# Shaping an antibody Fv against ribonuclease P protein

The target was the protein component of ribonuclease P from Synechococcus sp.

Target sequence: MVLPASMRLRGHRCFSRLHRSQRRHHGKWMVLRQIKRDRTLLRSELRSQHDTTCRCALVISNKVSKRAVRRNRLRRLLHNHLRQRLEQRTDLAGTWLLFSLRPDAAEAEPAQLLEECDSLLKIAGLER

Starting Fv: VH: QITLKESGPTLVKPTQTLTLTCTVSGFSHTNNSVHWIRQPPGKALEWLGVIYSKGSKRYNAAFMSRLTITKDNSKNQVVLTMNNMDPVDTATYYCARRADNISASAYWGQGTLVTVSS VL: DIQMTQSPSSLSASVGDRVTITCKASQDVQFWLAWYQQKPGKAPKLLIYDADNRATGVPDRFSGSGYGTDFTFTISSLQPEDIATYFCQQLLSNPRTFGQGTKLEIK

Structure prediction before any mutation:
Amino acid sequence: MVLPASMRLRGHRCFSRLHRSQRRHHGKWMVLRQIKRDRTLLRSELRSQHDTTCRCALVISNKVSKRAVRRNRLRRLLHNHLRQRLEQRTDLAGTWLLFSLRPDAAEAEPAQLLEECDSLLKIAGLER
Amino acid sequence: QITLKESGPTLVKPTQTLTLTCTVSGFSHTNNSVHWIRQPPGKALEWLGVIYSKGSKRYNAAFMSRLTITKDNSKNQVVLTMNNMDPVDTATYYCARRADNISASAYWGQGTLVTVSS
Amino acid sequence: DIQMTQSPSSLSASVGDRVTITCKASQDVQFWLAWYQQKPGKAPKLLIYDADNRATGVPDRFSGSGYGTDFTFTISSLQPEDIATYFCQQLLSNPRTFGQGTKLEIK
């Protein structure tokens, strides 16, 4: 889609671990969770993969919008932004990020979501 | 059905402060951000700024030093204040807002022409 | 700031013609783009949002397409009431800049 395969975080175990992270940063429209990579949570064939930057996942539930088209538009918005900000950040290799949209995100304009995304990255210490 | 109407003076002298009020009628539970846009006669539309539903504001950098947007939710009003008006600020001024689940401005006021002249 | 460049700046066409107007963004705006119609003395009217979605009540002859930086607005069969100026606007970032407009006239 918009986020390159090298930046995608996948797997239920990875998401479950991120949800338990104490490193949480709350915004008006989204929550950012972060952890150091835990290779034991990956499928065995992926455990030796090399990361060029951080890996990200974005959760947009039906509570944000029941229309799949609208959820996909928000996903593309934030994935493109995250790629632009993070793709070249080799210093972030071994970091896993999870962005979860709150239901109120449906009220936000694109510019508000992008500004909050940047604010959360700064608060998390990931802004260069 | 949401409607918007701009009100305020139609003639302002150079250096004076312009104050325009956007009155929002009708009701929507999902979005009350209000954008201000102007259009000099015969020219393109120019985005001035926005006040969001929770009260935060963003301004076009070209106008930021003399532009203020405020709102009074009890009166369903959004107020534009622009200091130090100049003849080049002569334009029709609009307020606008989105409809539910649409980012674009679905609702516009009729606009008010403000002439800046001595 | 993201600049929006429309072309052509003016256009004359006959009733029934297919009309095409283009809009180019200086930066990637994905699908966060709208098209408006403005008749003389009136406020703009939203026709297309999210690059390709018609607003409520907008006739099927109006359509939009594009993604990223290059966008097209089409009237499939021009009607006399379509005389207006048409504007694009990017909605990705503030300032939410407009194109310069395209004045459409009937021959």

All structures and outcomes here were computed predictions, not measurements.

## The arginine-rich stretch and Glu109

After heavy N101D with light L91T, the binder showed a predicted loss in affinity relative to the starting Fv, which remained the template, or best design so far. Heavy Asn101 in CDR-H3 had rested against target Arg70 and made a backbone hydrogen bond to it. Aspartate traded these for a salt bridge to target Arg67, possibly a poor exchange, while light position 91 only grazed target Pro110 either way. (Numbering is sequential within each chain, and below, residues not marked heavy or light are the target's.)

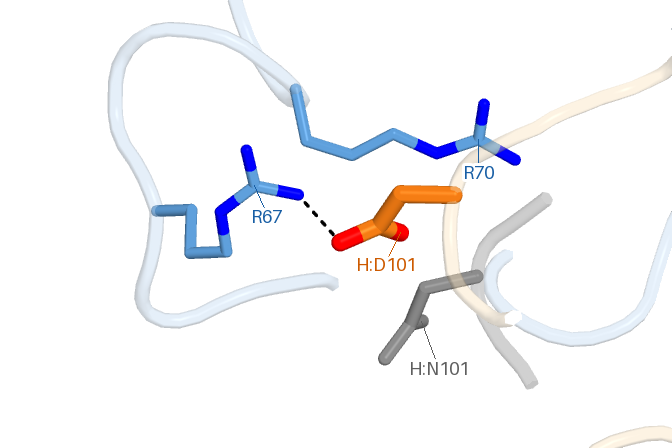
Heavy N101D near Arg67 and Arg70, with the old side chain gray, the new one orange and target residues blue. Throughout, dashed lines are the polar contacts of just the one model drawn; only those that persist from model to model count as bonds in the text.

The modelled affinity conferred by heavy S103P with light R96F roughly equalled that of the template, which was kept. Light Phe96 lay against Glu109 in place of a salt bridge, and heavy Ser33 and His35 lost their hydrogen bonds to that glutamate. New contacts in the shifted pose, including heavy Pro103 on Arg73 and heavy Lys54 on Glu107, may have compensated.

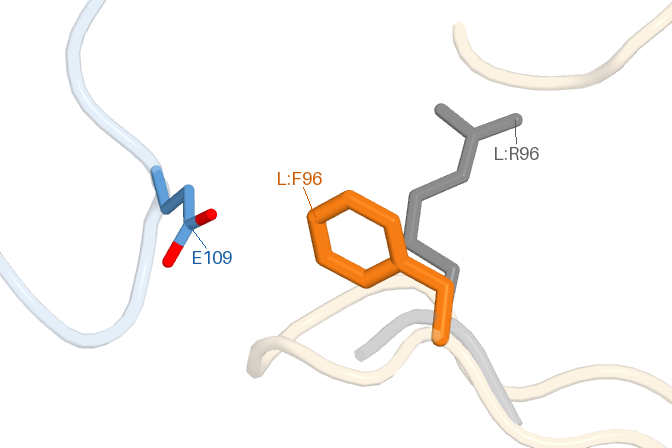
Light R96F near target Glu109, with the old binder laid onto the new pose.

Following heavy Y52R/N101Y with light F31D/L91M, the binder was predicted to bind far less tightly than the template. Heavy Tyr52 had lain against Glu109 and Gln112, and light Phe31 against Arg73 and Arg76. The variant could not be placed reliably, so contacts could not explain the loss.

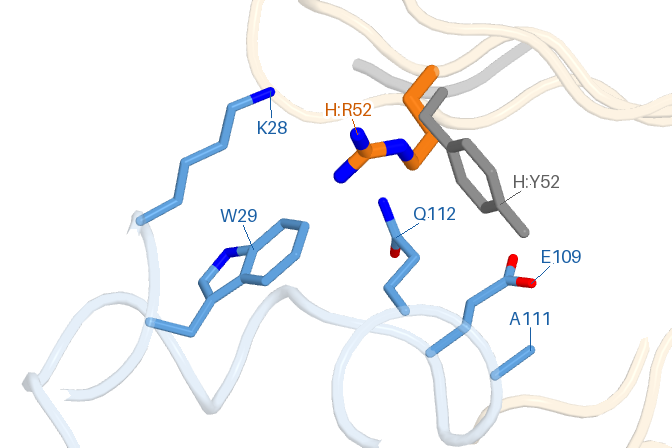
Heavy Y52R laid onto the earlier pose, near target Lys28, Trp29, Glu109 and Gln112.

The light F31E/L91V variant was a better predicted binder than the template, and replaced it. In CDR-L1, light Glu31 formed salt bridges with Arg73 and Arg76, neighbours on a helix where phenylalanine had only packed. Light Val91 stayed marginal, and heavy Asn101 lost its bond to Arg70. Charge pairing was thus the likeliest explanation, although neither mutation was tested alone.

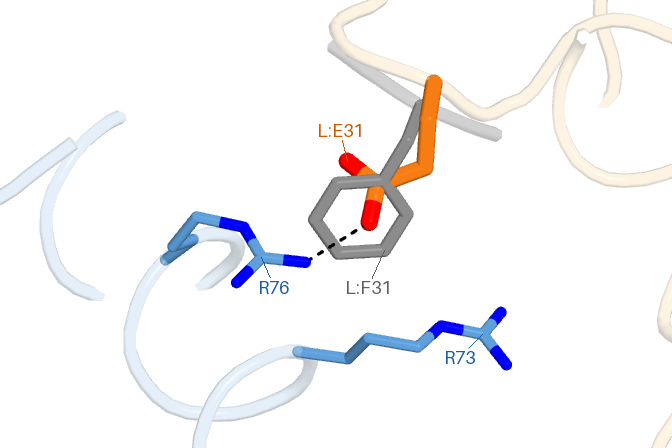
Light F31E beside target Arg73 and Arg76.

## The surface from Glu107 to Glu115

For heavy H35D/Y52R/R98Y, expected binding was far weaker than the template's. Heavy His35 had hydrogen-bonded to Glu109, and heavy Arg98 to the backbone of Glu107. An aspartate near Glu109 might have been repelled, but no dependable pose emerged to check this.

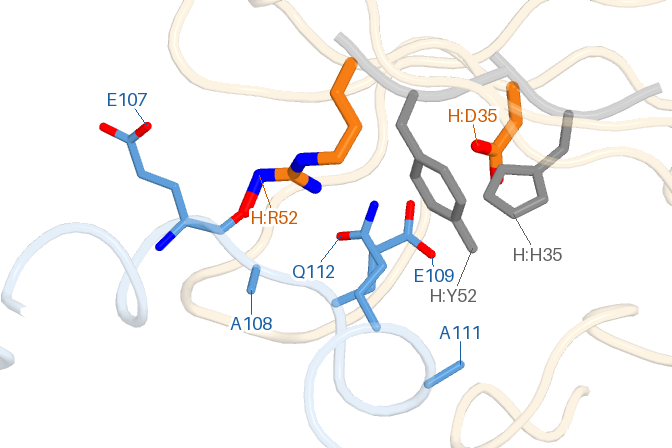
Heavy H35D/Y52R with target Glu107, Glu109 and Gln112.

When it came to heavy R58N with light D28W/L92P, predicted binding got much worse, and the pose was again uncertain. In the template, heavy Arg58 formed a salt bridge with Glu115, and light Leu92 bonded backbone to backbone with Ala111. Asparagine lacks the charge, and proline restricts the backbone and has no amide hydrogen, so either could have hurt.

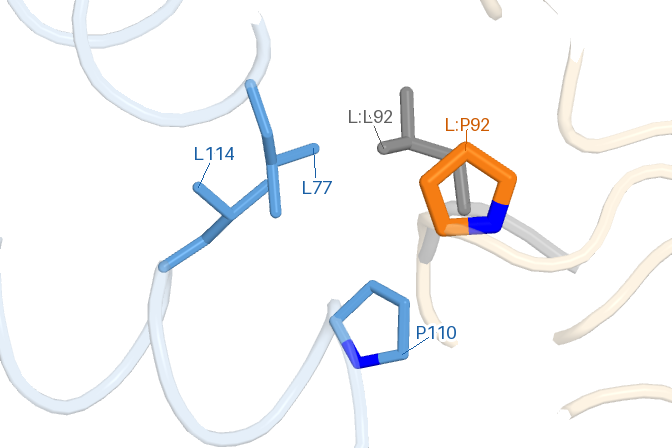
Light L92P with target Leu77, Pro110 and Leu114.

After heavy R98L with light L92F/N94L, the binder showed a computed gain in affinity and became the template. In CDR-L3, light Phe92 kept the Ala111 backbone bond and packed against Pro110 and Ala111 instead of Leu114, while light Leu94 settled against Glu109. Heavy Leu98 gave up arginine's bond to Glu107. As the pose shifted, heavy Asn31 and Asn32 bonded to Ala106 and Glu107 respectively, and heavy Ser33 and His35 released Glu109. The new packing and bonds plausibly outweighed the losses.

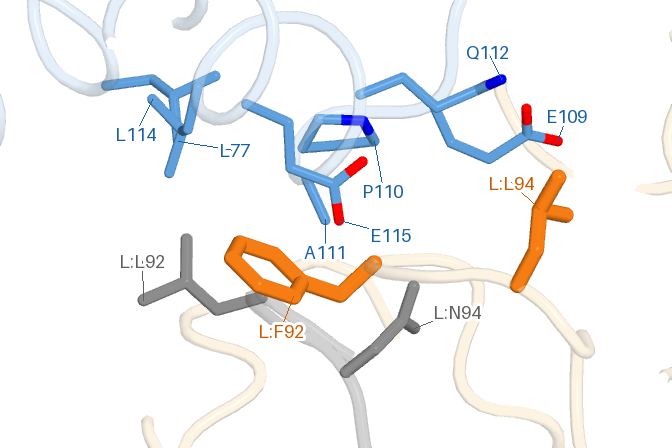
Light L92F/N94L near target Glu109, Pro110, Ala111 and Leu114.

## The loops facing Arg70, Arg73 and Glu107

The predicted affinity conferred by heavy S103D with light E31T/L94F trailed the template's by a wide margin. Light Thr31 lost the salt bridges to Arg73 and Arg76, which fitted the idea that the acid mattered. However, heavy Asp103 also lost serine's hydrogen bond to Arg70, and a shifted pose broke the recently gained CDR-H1 bonds.

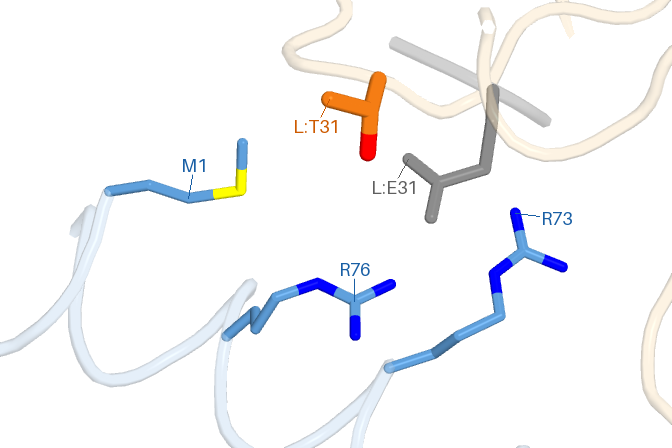
Light E31T near target Met1, Arg73 and Arg76.

Following heavy N31S/N101D with light F92Y, the binder was modelled to bind about as tightly as the template, which stayed. Light Tyr92 reproduced phenylalanine's contacts, suggesting its hydroxyl added little. Heavy Asp101 gained backbone hydrogen bonds to Arg67 and Arg70, perhaps offsetting the Ala106 bond lost by heavy Ser31.

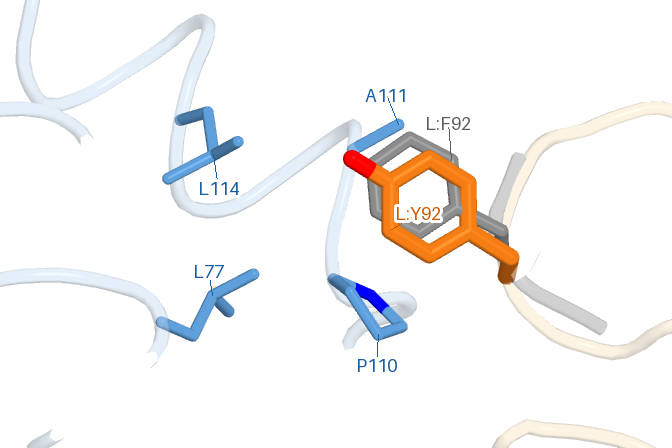
Light F92Y near target Leu77, Pro110, Ala111 and Leu114.

The variant carrying heavy N32H/S53Y with light D50E was a far worse predicted binder than the template. Light Glu50 formed salt bridges with both Arg70 and Arg73, and heavy Tyr53 bonded to Asp104. Yet both heavy positions lost their hydrogen bonds to Glu107, which the extra charge pairing apparently could not replace.

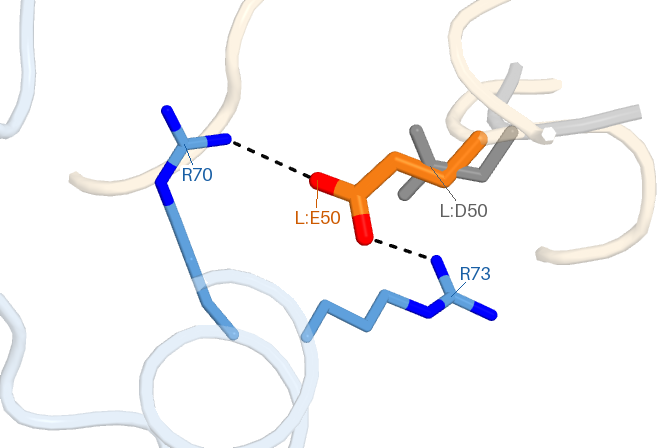
Light D50E beside target Arg70 and Arg73.

For heavy N32R/N101D/S103L with light Q30R, expected binding was stronger than the template's, and all four mutations were carried forward. Heavy Leu103 exchanged a hydrogen bond to Arg70 for packing against Glu107 and Pro110, whose ring suits a nonpolar partner. Heavy Asp101 kept the Ser65 hydrogen bond and added backbone bonds to Arg67 and Arg70. Both new arginines merely brushed the target, so the CDR-H3 pair seemed the likelier contributors.

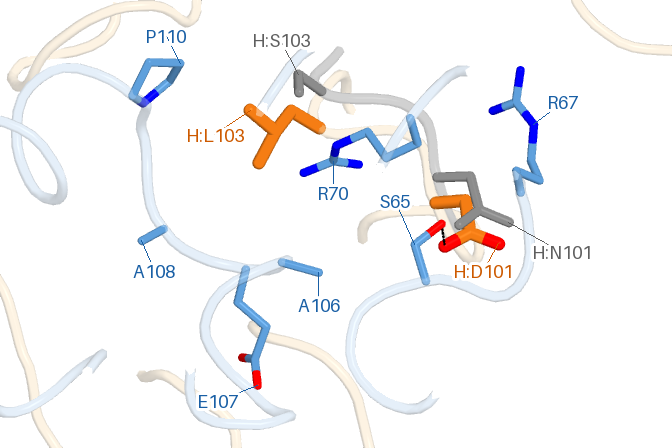
Heavy N101D/S103L near target Ser65, Arg67, Arg70, Glu107 and Pro110.

## Around Glu107 and along the rim

With heavy S33D and the framework mutation light Y49K, predicted binding fell far below the template's. Neither new residue held a steady contact. The pose moved, and heavy positions 33 and 53 lost their backbone bonds to Glu107, possibly because the aspartate repelled that glutamate. Heavy Arg32 also ended up near the like-charged Arg67.

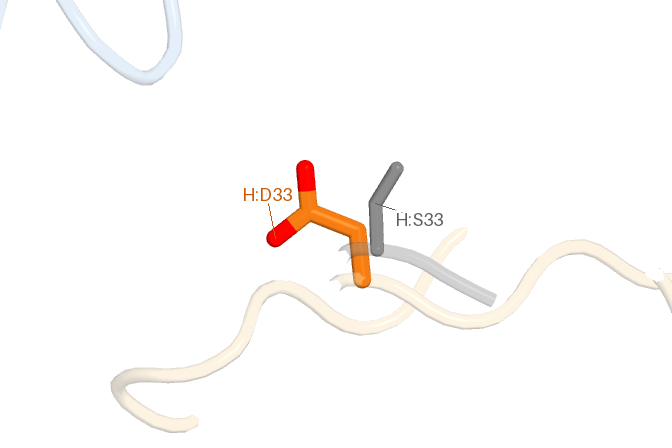
Heavy S33D, with the old binder laid onto the new pose and no target residue close enough to draw.

After heavy Y52R/L103D, the binder showed a large modelled loss in affinity relative to the template. Heavy Arg52 kept tyrosine's contacts with Glu107 and Gln112, but lost Trp29 and Glu109 and brought positive charge near Lys28. Heavy Asp103 lost leucine's packing, as might be expected of an acid facing Glu107 and Pro110.

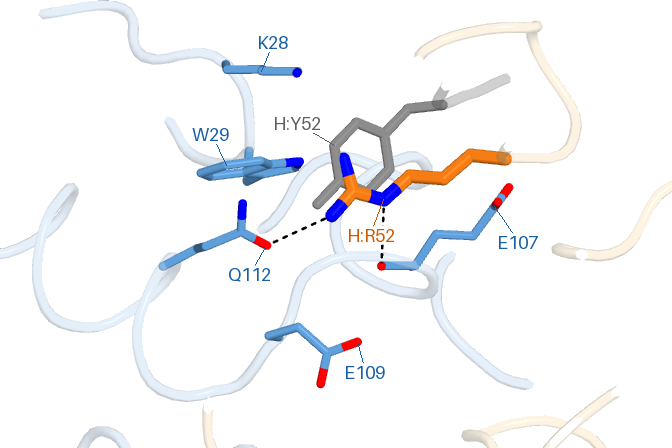
Heavy Y52R among target Lys28, Trp29, Glu107, Glu109 and Gln112.

The computed affinity conferred by heavy N31T/R32S with light R30A/S93G trailed that of the template. All four positions had little or no contact with the target before or after, so the contacts did not explain the decline.

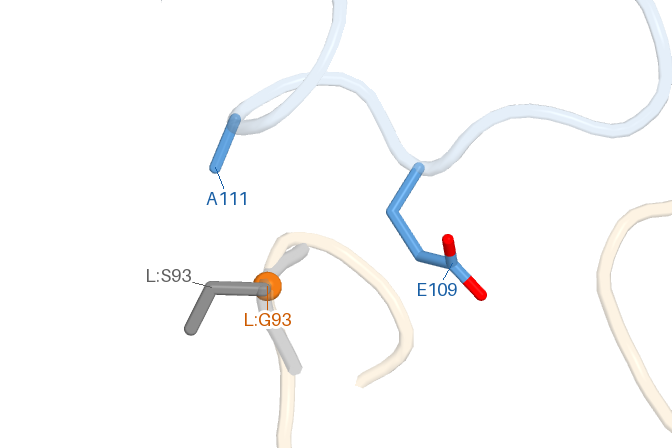
Light S93G near target Glu109 and Ala111.

## The interface as a whole

The best design combined heavy N32R/R98L/N101D/S103L with light Q30R/F31E/L91V/L92F/N94L. It had a confidently modelled interface and was predicted to bind far better than the starting Fv.

Final Fv: VH: QITLKESGPTLVKPTQTLTLTCTVSGFSHTNRSVHWIRQPPGKALEWLGVIYSKGSKRYNAAFMSRLTITKDNSKNQVVLTMNNMDPVDTATYYCARLADDILASAYWGQGTLVTVSS VL: DIQMTQSPSSLSASVGDRVTITCKASQDVREWLAWYQQKPGKAPKLLIYDADNRATGVPDRFSGSGYGTDFTFTISSLQPEDIATYFCQQVFSLPRTFGQGTKLEIK

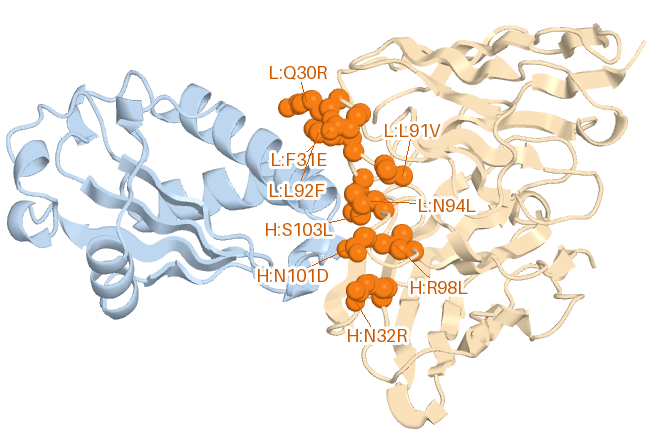
The final complex, with the target pale blue, the binder pale orange and side chains that differ from the start as orange spheres.

On the target's basic stretch, the predictions favored acids: light Glu31 against Arg73 and Arg76, and light Asp50 against Arg73. Heavy Asp101 fitted beside Ser65, Arg67 and Arg70, though it appeared in worse, unchanged and better designs, so its own contribution stayed uncertain.

From Glu107 to Ala111, they favored nonpolar or aromatic packing from heavy Leu98 and Leu103 and light Trp32, Phe92 and Leu94. Heavy Tyr52 supplied both a ring and hydrogen bonds, and the small heavy Ser33 and Ser53 bonded to Glu107. Heavy Lys54 paired with Asp104, and light Arg96 with Glu109.

They disfavored designs with arginine at heavy 52, aspartate at heavy 33, 35 or 103, tyrosine at heavy 53, threonine at light 31 or proline at light 92. Each came with other mutations, so these were warnings rather than isolated effects. Overall, the predictions favored pairing the target's arginines with acids while preserving the packing and hydrogen bonds around Glu107.